The target is a RalGPS1-like protein (Ras-specific guanine nucleotide-releasing factor) from Boreoeutheria, and the sequence used here may represent a single domain. The site centres on a helix with both hydrophobic and polar side chains, flanked by strands and loops. The binder is an antibody Fv.

Target sequence: MEGPLRRKTLLKEGRKPALASWSRYWVILSGSTLLYYGAKSLRGTDRKHYKSTPGKKVSIVGWMVQLPDDPEHPDIFQLNNPEKGNVYKFQTGSRFHAILWHKHLDDACKSNRPQ

Starting Fv: VH: EVQLQESGPSLVKPSQTLSLTCSVTGDSVSSNVWSWIRKFPGNKLEYMGYIYLSGSTDYHPSLKSRISITRDTSKNQHYLQLSSVTTEDTATYYCANFTLQYWGEGTLVTVSA VL: DIVLTQSPATLSVTPGDSVSLSCRASQSVDNYLHWYQQKSHESPRLLIKYTSTLESGIPSRFSGSGSGTDFTLSINSVETEDFGMYFCQQTGQDSLTFGGGTKLEIK

In silico complex, binder last:
């Protein structure tokens, strides 16, 4: 599962950050690992508009993902690391993609770690 | 391998409720997002709606007043109900996964007096 | 709703011909356009996802191209098993929609 996402940090170690902004990433879910590729340009959703090497790599085993039922923001999902108290909001661009990401992330959060 | 099979009556009278069952094997019904699609005479396809992992649903706007998609995790099944049917609801009904990679065989439902 | 208009409605060809099927969207769907095949008495089969990504097990004679509002399914050297209906579908906007279909038939 991969594609363009915008991410905003809602909580960092249980606390609201002083400033929170949307950042653009190309995100790859490989097994239970998220790989984040930062944007190279202000706009554009094709893979070429993102860096070729990942800036972040994180295991999400034991994390939780939520699909809010908010008609004003239908394209959003949230990803939570309960052990560290980190909460991230993601914007996918459509309700279909929010559901698709939620499904794959939920599987990955609950998986017995892939070898 | 995920396998899907529709079942239910092939003939329904106008104003009645059409009820179909999708039996799922090779996956848990609670672990995926499941869809219903229908194909009208003349080869027109319509995406009817789906049921999420949580059990919440999303329906095509033209069907919202008449459609219900539910599931039973103990039987590993999900269900379509379409109320107040007319002859215009005559179609082949398919269940599928969310991304339409796996389709049931389809079941023809005729709505006739 | 996004209207997907497929053309031609019917395409008559001889095996070995190469063909292109068109799908046009009423507004941009980015690359969120998918292609399905349905043969007589069979369920639809996913051929191409996200405009150009071939589904596993689909022969390489099938290919997809386009972006935004204008999309093409190409079949290089049509084989006898390729005759049937072809549908485009979009997932870029609410109310997921299908095109009206193109029938590929033997000349």
């Amino acid at each position: 599962m991969e594609g363009p996402l915008r991410r905003k940090t809602l909580l960092k170690e249980g606390r609201k950050p002083a400033l929170a902004s949307w950042s653009r990433y190309w995100v790859i879910l490989s097994g239970s690992t998220l790989l984040y590729y930062g944007a190279k340009s202000l706009r554009g959703t094709d893979r070429k508009h993102y860096k070729s090497t990942p800036g972040k790599k994180v295991s999400i085993v034991g994390w939780m993902v939520q699909l809010p039922d908010d008609p004003e923001h239908p394209d959003i999902f949230q990803l939570n690391n309960p052990e560290k108290g980190n909460v991230y909001k993601f914007q996918t661009g459509s309700r279909f993609h929010a559901i698709l990401w939620h499904k794959h992330l939920d599987d990955a959060c609950k998986s017995n770690r892939p070898q | 391998e995920v396998q899907l099979q529709e079942s239910g009556p092939s003939l329904v009278k106008p104003s009645q409720t059409l009820s179909l069952t999708c039996s799922v094997t090779g996956d848990s019904v609670s672990s995926n997002v499941w869809s219903w699609i229908r194909k009208f005479p003349g080869n027109k396809l319509e995406y009817m709606g789906y049921i999420y992992l949580s059990g919440s649903t999303d329906y095509h706007p033209s069907l919202k007043s008449r459609i219900s998609i539910t599931r039973d995790t103990s039987k590993n099944q999900h269900y379509l109900q379409l109320s107040s049917v007319t002859t215009e609801d005559t179609a082949t009904y398919y269940c599928a996964n969310f991304t339409l990679q796996y389709w049931g065989e389809g079941t023809l439902v005729t709505v006739s007096a | 709703d996004i209207v997907l208009t497929q053309s031609p409605a019917t395409l008559s060809v001889t095996p070995g011909d190469s063909v292109s099927l068109s799908c046009r969207a009423s507004q941009s769907v980015d690359n969120y356009l998918h292609w399905y095949q349905q043969k007589s008495h069979e369920s639809p089969r996913l051929l191409i996802k996200y405009t150009s990504t071939l589904e596993s097990g689909i022969p390489s004679r099938f290919s997809g191209s386009g972006s935004g509002t204008d999309f093409t399914l190409s079949i290089n050297s049509v084989e006898t098993e390729d005759f049937g209906m072809y549908f485009c579908q979009q997932t870029g906007q609410d109310s997921l929609t299908f095109g009206g279909g193109t029938k590929l038939e033997i000349k």

All structures are models, and every statement about binding is a prediction from them, not a measurement. Numbering is sequential along each chain. Binder residues are marked HC (heavy chain) or LC (light chain), and unmarked residues belong to the target. Each design is made from, and compared with, the working design, which is the best so far and initially the starting Fv.

## Design 1

Phenylalanine goes in place of HC Tyr52, serine in place of HC Thr99 and methionine in place of LC Leu96. The tyrosine, in CDR-H2, lies against Leu67, Arg95 and Ile99 and hydrogen-bonds to Arg95. The CDR-H3 threonine grazes Phe96 and Leu100, while the CDR-L3 leucine rests on Phe96.

The design underperforms in silico and yields no reliable pose. Losing the tyrosine hydroxyl may matter, but its effect cannot be separated from the other mutations.

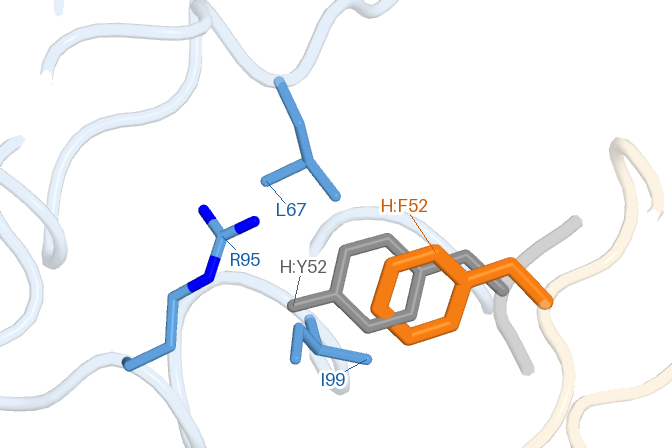
Phenylalanine in place of HC Tyr52 near Leu67, Arg95 and Ile99, with the old side chain gray, the new one orange and target residues blue. These views use one predicted model apiece and draw its polar contacts as dashes; the description keeps to bonds found in a majority of the models.

## Design 2

This design has valine in place of HC Phe98, which meets Phe96 and Ile99 from CDR-H3, and histidine in place of LC Tyr32, which meets His97 from CDR-L1.

Computed binding goes down sharply, and the complex cannot be modeled with confidence. Both side chains shrink, probably leaving the helix less well covered.

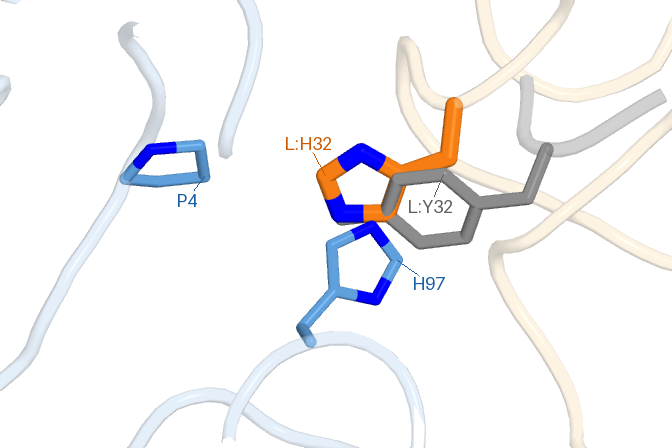
Histidine in place of LC Tyr32, with Pro4 and His97.

## Design 3

The mutations are glycine in place of HC Asn32, isoleucine in place of HC Leu53 and aspartate in place of LC Leu96. Both HC residues touch Lys103, HC Leu53 also reaches Asp106, and LC Leu96 contacts Phe96.

This combination underperforms in silico, with no dependable pose. A carboxylate beside the Phe96 ring is a plausible liability, as is removing a CDR-H1 side chain next to Lys103.

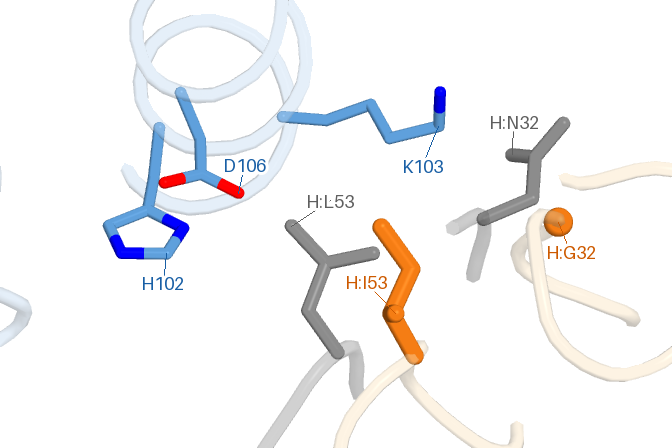
Isoleucine in place of HC Leu53 and glycine in place of HC Asn32, with His102, Lys103 and Asp106.

## Design 4

Phenylalanine in place of HC Tyr52 is combined with asparagine in place of HC Leu53 and arginine in place of LC Thr91. The HC pair spans Leu67, Arg95, Ile99, Lys103 and Asp106, and the CDR-L3 threonine sits against Phe96.

Computed binding falls steeply, and the placement of the Fv is uncertain. A long, charged arginine may fit poorly beside Phe96, though the HC mutations could contribute.

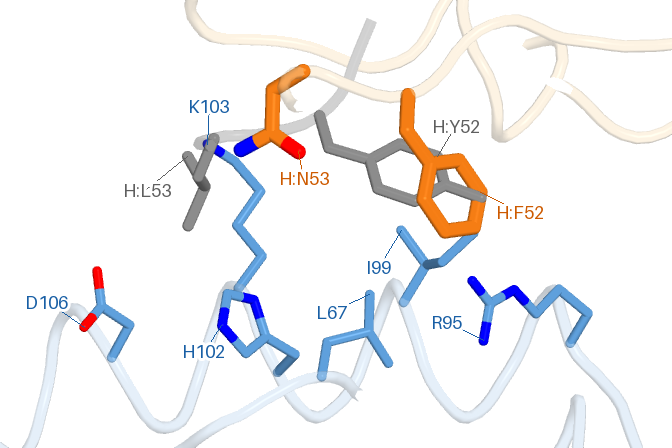
Phenylalanine in place of HC Tyr52 and asparagine in place of HC Leu53, with Arg95, Ile99, Lys103 and Asp106.

## Design 5

CDR-H3 receives tyrosine in place of HC Phe98 and isoleucine in place of HC Thr99. The phenylalanine covers Phe96 and Ile99, and the threonine only skims Phe96 and Leu100.

The pair underperforms by a wide margin in silico. No trustworthy pose emerges, but added bulk and a hydroxyl facing nonpolar residues could both be costly.

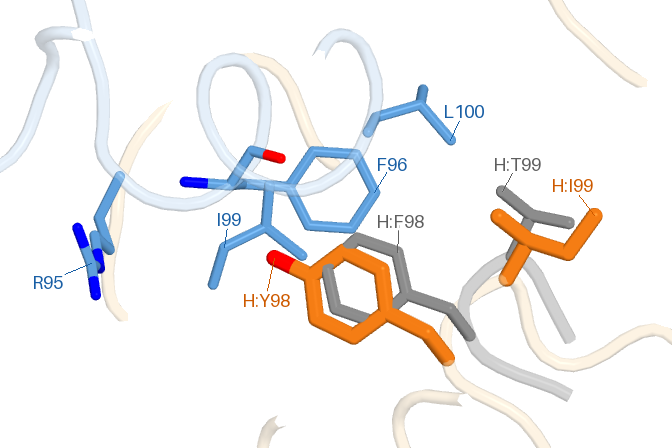
Tyrosine in place of HC Phe98 and isoleucine in place of HC Thr99, with Phe96, Ile99 and Leu100.

## Design 6

Here glutamate stands in place of HC Tyr52, glutamine in place of LC Tyr50 and valine in place of LC Thr91. HC Tyr52 contacts Leu67, Arg95 and Ile99; LC Tyr50, in CDR-L2, brushes His97 and Leu100; LC Thr91 touches Phe96.

A large drop in computed binding follows, without a credible pose. Any attraction between glutamate and Arg95 seems insufficient to offset the loss of the aromatic rings and the threonine hydroxyl.

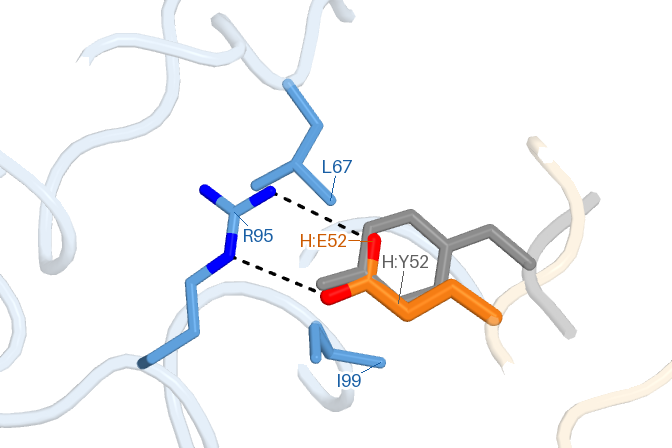
Glutamate in place of HC Tyr52, with Leu67, Arg95 and Ile99.

## Design 7

Serine is put in place of LC Asn31 (CDR-L1) and isoleucine in place of LC Thr51 (CDR-L2). Neither original residue touches the target consistently.

Computed binding is essentially unchanged, and the working design stays. LC Ser31 hydrogen-bonds with Thr45, LC Ile51 meets Asp46, and LC Tyr32 bonds to the Thr92 backbone. However, HC Val33 loses Ile99 and HC Tyr52 loses Arg95, so gains and losses may cancel.

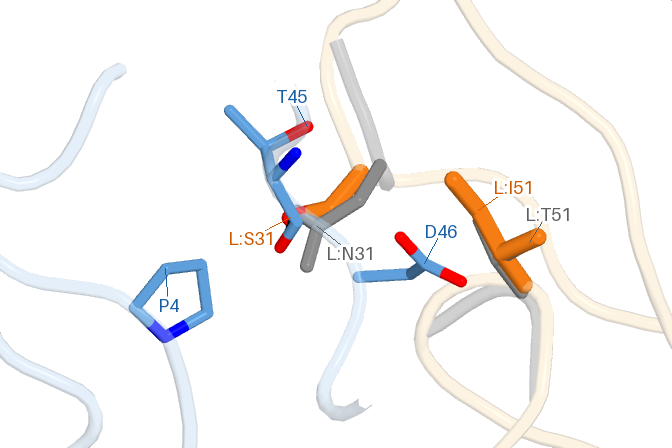
Serine in place of LC Asn31 and isoleucine in place of LC Thr51, with Pro4, Thr45 and Asp46 and the old binder laid onto the new pose.

## Design 8

The Fv takes isoleucine in place of HC Val33, a CDR-H1 residue lying on Ile99, and glycine in place of LC Gln93, a CDR-L3 residue with no stable contact.

It outperforms the starting Fv in silico and becomes the working design. HC Ile33 rests against Lys103, and LC Gly93 lightly touches Ser94 and Arg95. HC Thr99 settles onto Leu100 and LC Tyr32 bonds to the Thr92 backbone, although HC Tyr52 no longer leans on Arg95. The longer isoleucine may suit the lysine's aliphatic stem, and glycine may allow a closer approach; neither is tested alone.

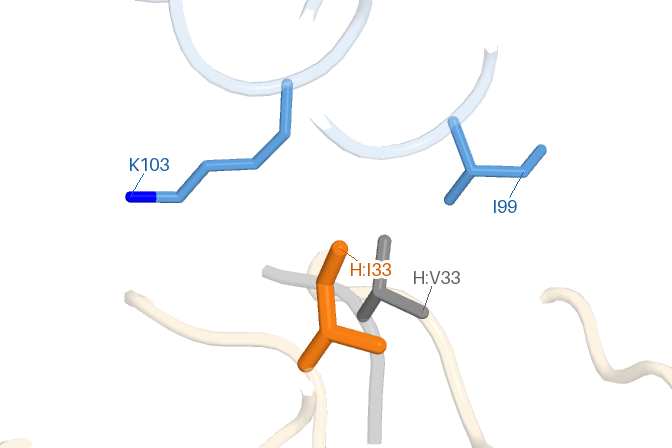
Isoleucine in place of HC Val33, with Ile99 and Lys103.

## Design 9

This design carries glycine in place of HC Phe98, serine in place of HC Thr99 and serine in place of LC Leu96. Between them, the original side chains cover Phe96, Ile99 and Leu100.

Computed binding goes down heavily, and no pose is well supported. Removing the ring and the leucine probably strips away much of the nonpolar surface around Phe96.

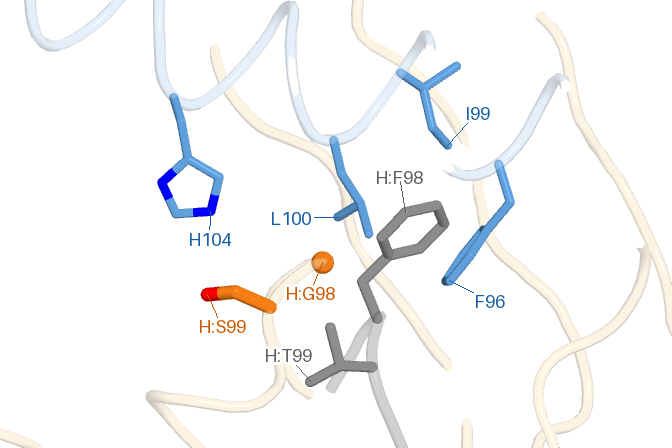
Glycine in place of HC Phe98 and serine in place of HC Thr99, with Phe96, Ile99 and Leu100.

## Design 10

Valine in place of HC Phe98 is paired with alanine in place of LC Thr91. Both original residues contact Phe96; the phenylalanine also reaches Ile99 and Leu100, and the threonine makes a backbone hydrogen bond to Ser94.

In silico, the result greatly underperforms the working design and lacks a reliable pose. Alanine retains the backbone groups, so lost side-chain contact is the likelier explanation.

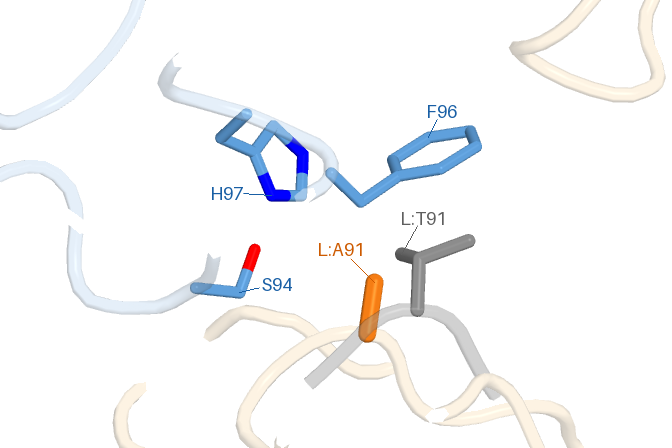
Alanine in place of LC Thr91, with Ser94, Phe96 and His97.

## Design 11

Valine returns in place of HC Ile33, with alanine in place of HC Thr57 and leucine in place of HC Phe98. The isoleucine touches Lys103, the CDR-H2 threonine has no lasting contact, and the phenylalanine covers Phe96, Ile99 and Leu100.

Computed binding goes down. HC Leu98 keeps the ring's partners, HC Val33 moves back to Ile99, and HC Ala57 stays clear of the target. The contact of HC Thr99 with Leu100 and the bond from LC Tyr32 to Thr92 both disappear. Leucine appears to preserve the hydrophobic core, and the decline may partly reflect undoing the mutation at HC 33.

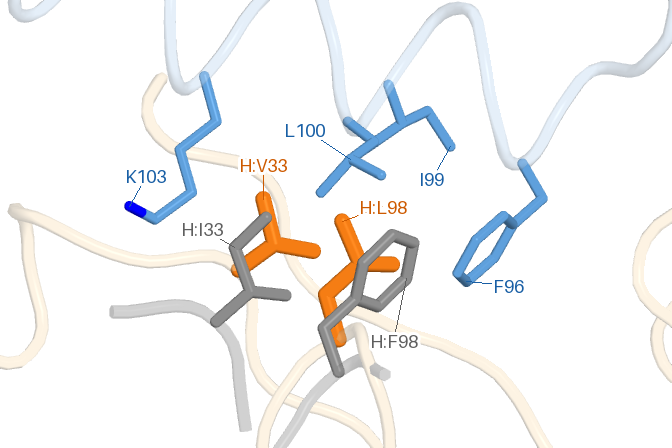
Leucine in place of HC Phe98 and valine in place of HC Ile33, with Phe96, Ile99, Leu100 and Lys103.

## Design 12

Isoleucine is introduced in place of HC Thr99, which lies on Leu100, and tyrosine in place of LC Thr91, which contacts Ser94 and Phe96.

The design underperforms severely in silico, leaving the pose unresolved. Both replacements are larger and may crowd the helix.

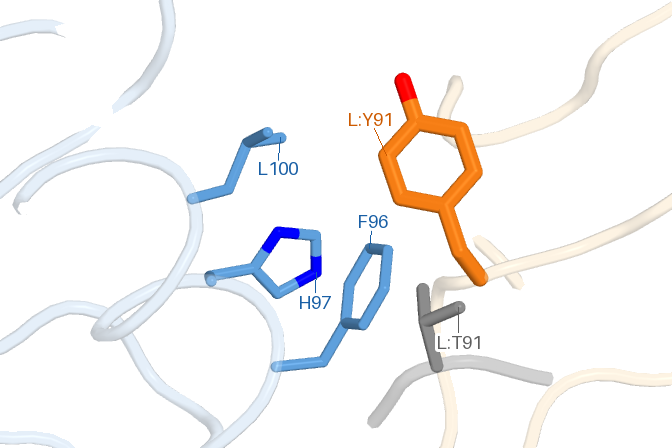
Tyrosine in place of LC Thr91, with Phe96, His97 and Leu100.

## Design 13

Tyrosine goes in place of both HC Phe98 and HC Thr99, and asparagine in place of LC Leu96. The original residues together enclose Phe96, Ile99 and Leu100.

Computed binding is far lower, and no convincing complex forms in the model. Extra bulk and polar groups probably suit this hydrophobic patch poorly.

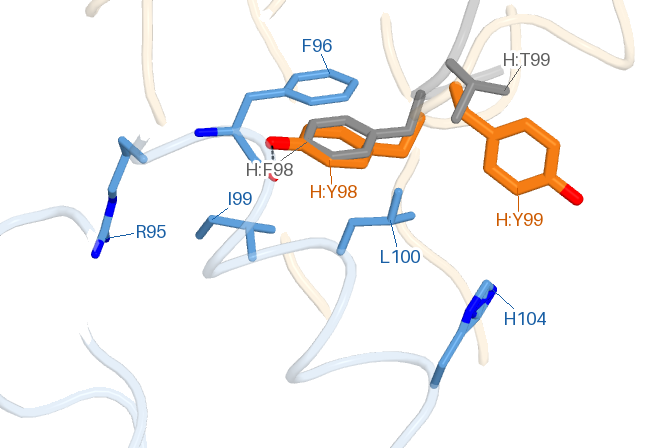
Tyrosine in place of HC Phe98 and HC Thr99, with Phe96, Ile99 and Leu100.

## Design 14

The mutations are aspartate in place of HC Ser31, glutamate in place of HC Asp58 and tryptophan in place of LC Gly93. The original contacts are faint: the serine with Lys103, the aspartate with Arg95, and the glycine with Ser94 and Arg95.

This set underperforms in silico. HC Asp31 makes a backbone hydrogen bond to Lys103 and HC Glu58 a salt bridge with Arg95, while LC Trp93 only brushes Ser94. These contacts do not explain the decline.

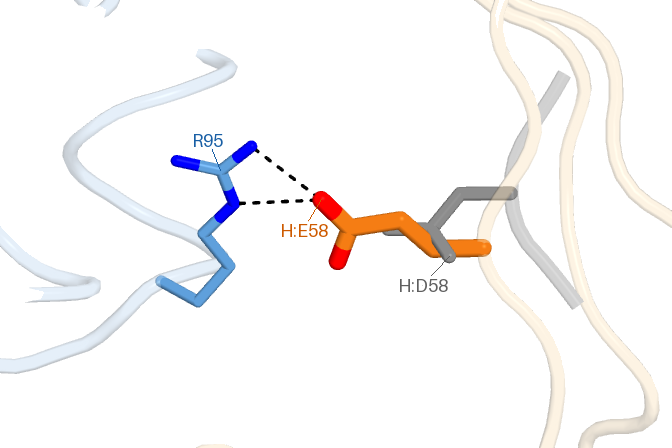
Glutamate in place of HC Asp58, with Arg95.

## Design 15

Isoleucine in place of HC Leu53 joins serine in place of HC Thr99 and serine in place of LC Asn31. The leucine contacts Lys103, the threonine contacts Leu100, and the asparagine grazes Thr45 and Asp46.

Computed binding goes up substantially, making this the working design. HC Ile53 and HC Ser99 keep the same partners, while LC Ser31 nestles against Thr45 and Asp46 and hydrogen-bonds to the backbone and side chain of Thr45. LC Tyr32 adds contact with Pro4 and Thr92, and HC Ser31 a backbone bond to Lys103, though LC Tyr50 loses a bond to His97. The shorter serines may let the Fv sit closer. Each mutation has already appeared in a design that brought no gain, so the benefit seems to depend on context.

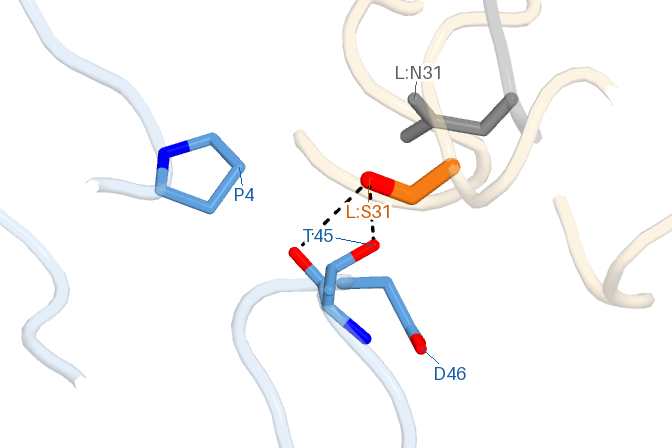
Serine in place of LC Asn31, with Pro4, Thr45 and Asp46.

## Design 16

The LC receives glycine in place of LC Asp30, isoleucine in place of LC Thr51 and threonine in place of LC Gly92. These residues lightly touch Thr45, Asp46, and Gly93 and Ser94, respectively.

The design outperforms the working design in silico and replaces it. LC Ile51 lies against Thr45 and Asp46, whereas LC Gly30 and LC Thr92 remain marginal. LC Ser31 gains Pro4 but loses Asp46 and some bonding to Thr45, and LC Tyr32 gains Ser94. Better coverage of the Thr45 loop, or removal of a negative charge near Asp46, may help. Isoleucine at LC 51 also featured in the neutral Design 7, so it cannot take sole credit.

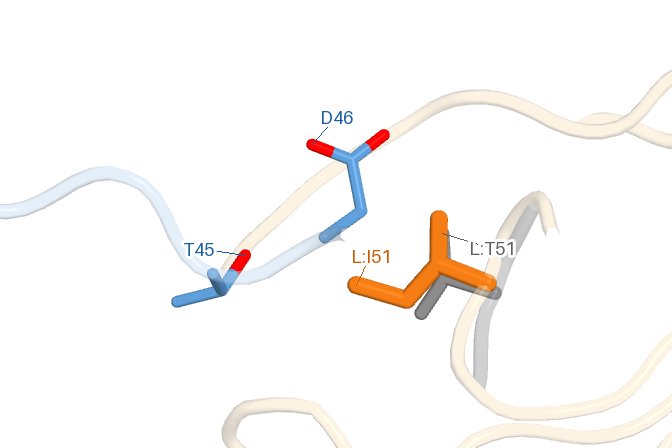
Isoleucine in place of LC Thr51, with Thr45 and Asp46.

## Final design and target preferences

Design 16 is the best overall. It carries the mutations of Designs 8, 15 and 16, far outperforms the starting Fv in silico, and has a confidently modeled interface.

Final Fv: VH: EVQLQESGPSLVKPSQTLSLTCSVTGDSVSSNIWSWIRKFPGNKLEYMGYIYISGSTDYHPSLKSRISITRDTSKNQHYLQLSSVTTEDTATYYCANFSLQYWGEGTLVTVSA VL: DIVLTQSPATLSVTPGDSVSLSCRASQSVGSYLHWYQQKSHESPRLLIKYISTLESGIPSRFSGSGSGTDFTLSINSVETEDFGMYFCQQTTGDSLTFGGGTKLEIK

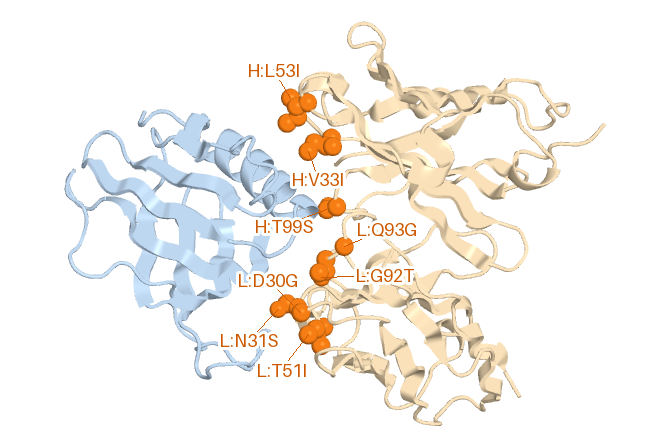
The final complex, with the target pale blue, the binder pale orange and side chains that differ from the start as orange spheres.

The predictions favor a hydrophobic core over Phe96, Ile99 and Leu100, built from HC Phe98, LC Leu96 and HC Tyr52, whose hydroxyl can supply the hydrogen bond to His102. Small hydroxyl-bearing residues fit beside it: HC Ser99 at Leu100, and LC Thr91, which touches Phe96 and bonds to Ser94 and His97. Lys103 is met by isoleucines at HC 33 and HC 53, together with HC Asn32 and the HC Ser31 backbone.

Beside the helix, the models favor tyrosines at LC 32 and LC 50, which reach Pro4 and His97 and bond to the backbones of Thr92 and Glu2, respectively. Framework LC Lys49 forms a salt bridge with Glu2. The Thr45–Asp46 loop suits small polar LC Ser31 and LC Ser52 alongside aliphatic LC Ile51.

The predictions disfavor replacing HC Phe98, HC Tyr52, LC Thr91 or LC Leu96, enlarging HC 99, or placing charge beside Phe96, and an added peripheral salt bridge does not guarantee a gain. Because every design combines mutations, these preferences are inferred from combinations rather than established residue by residue.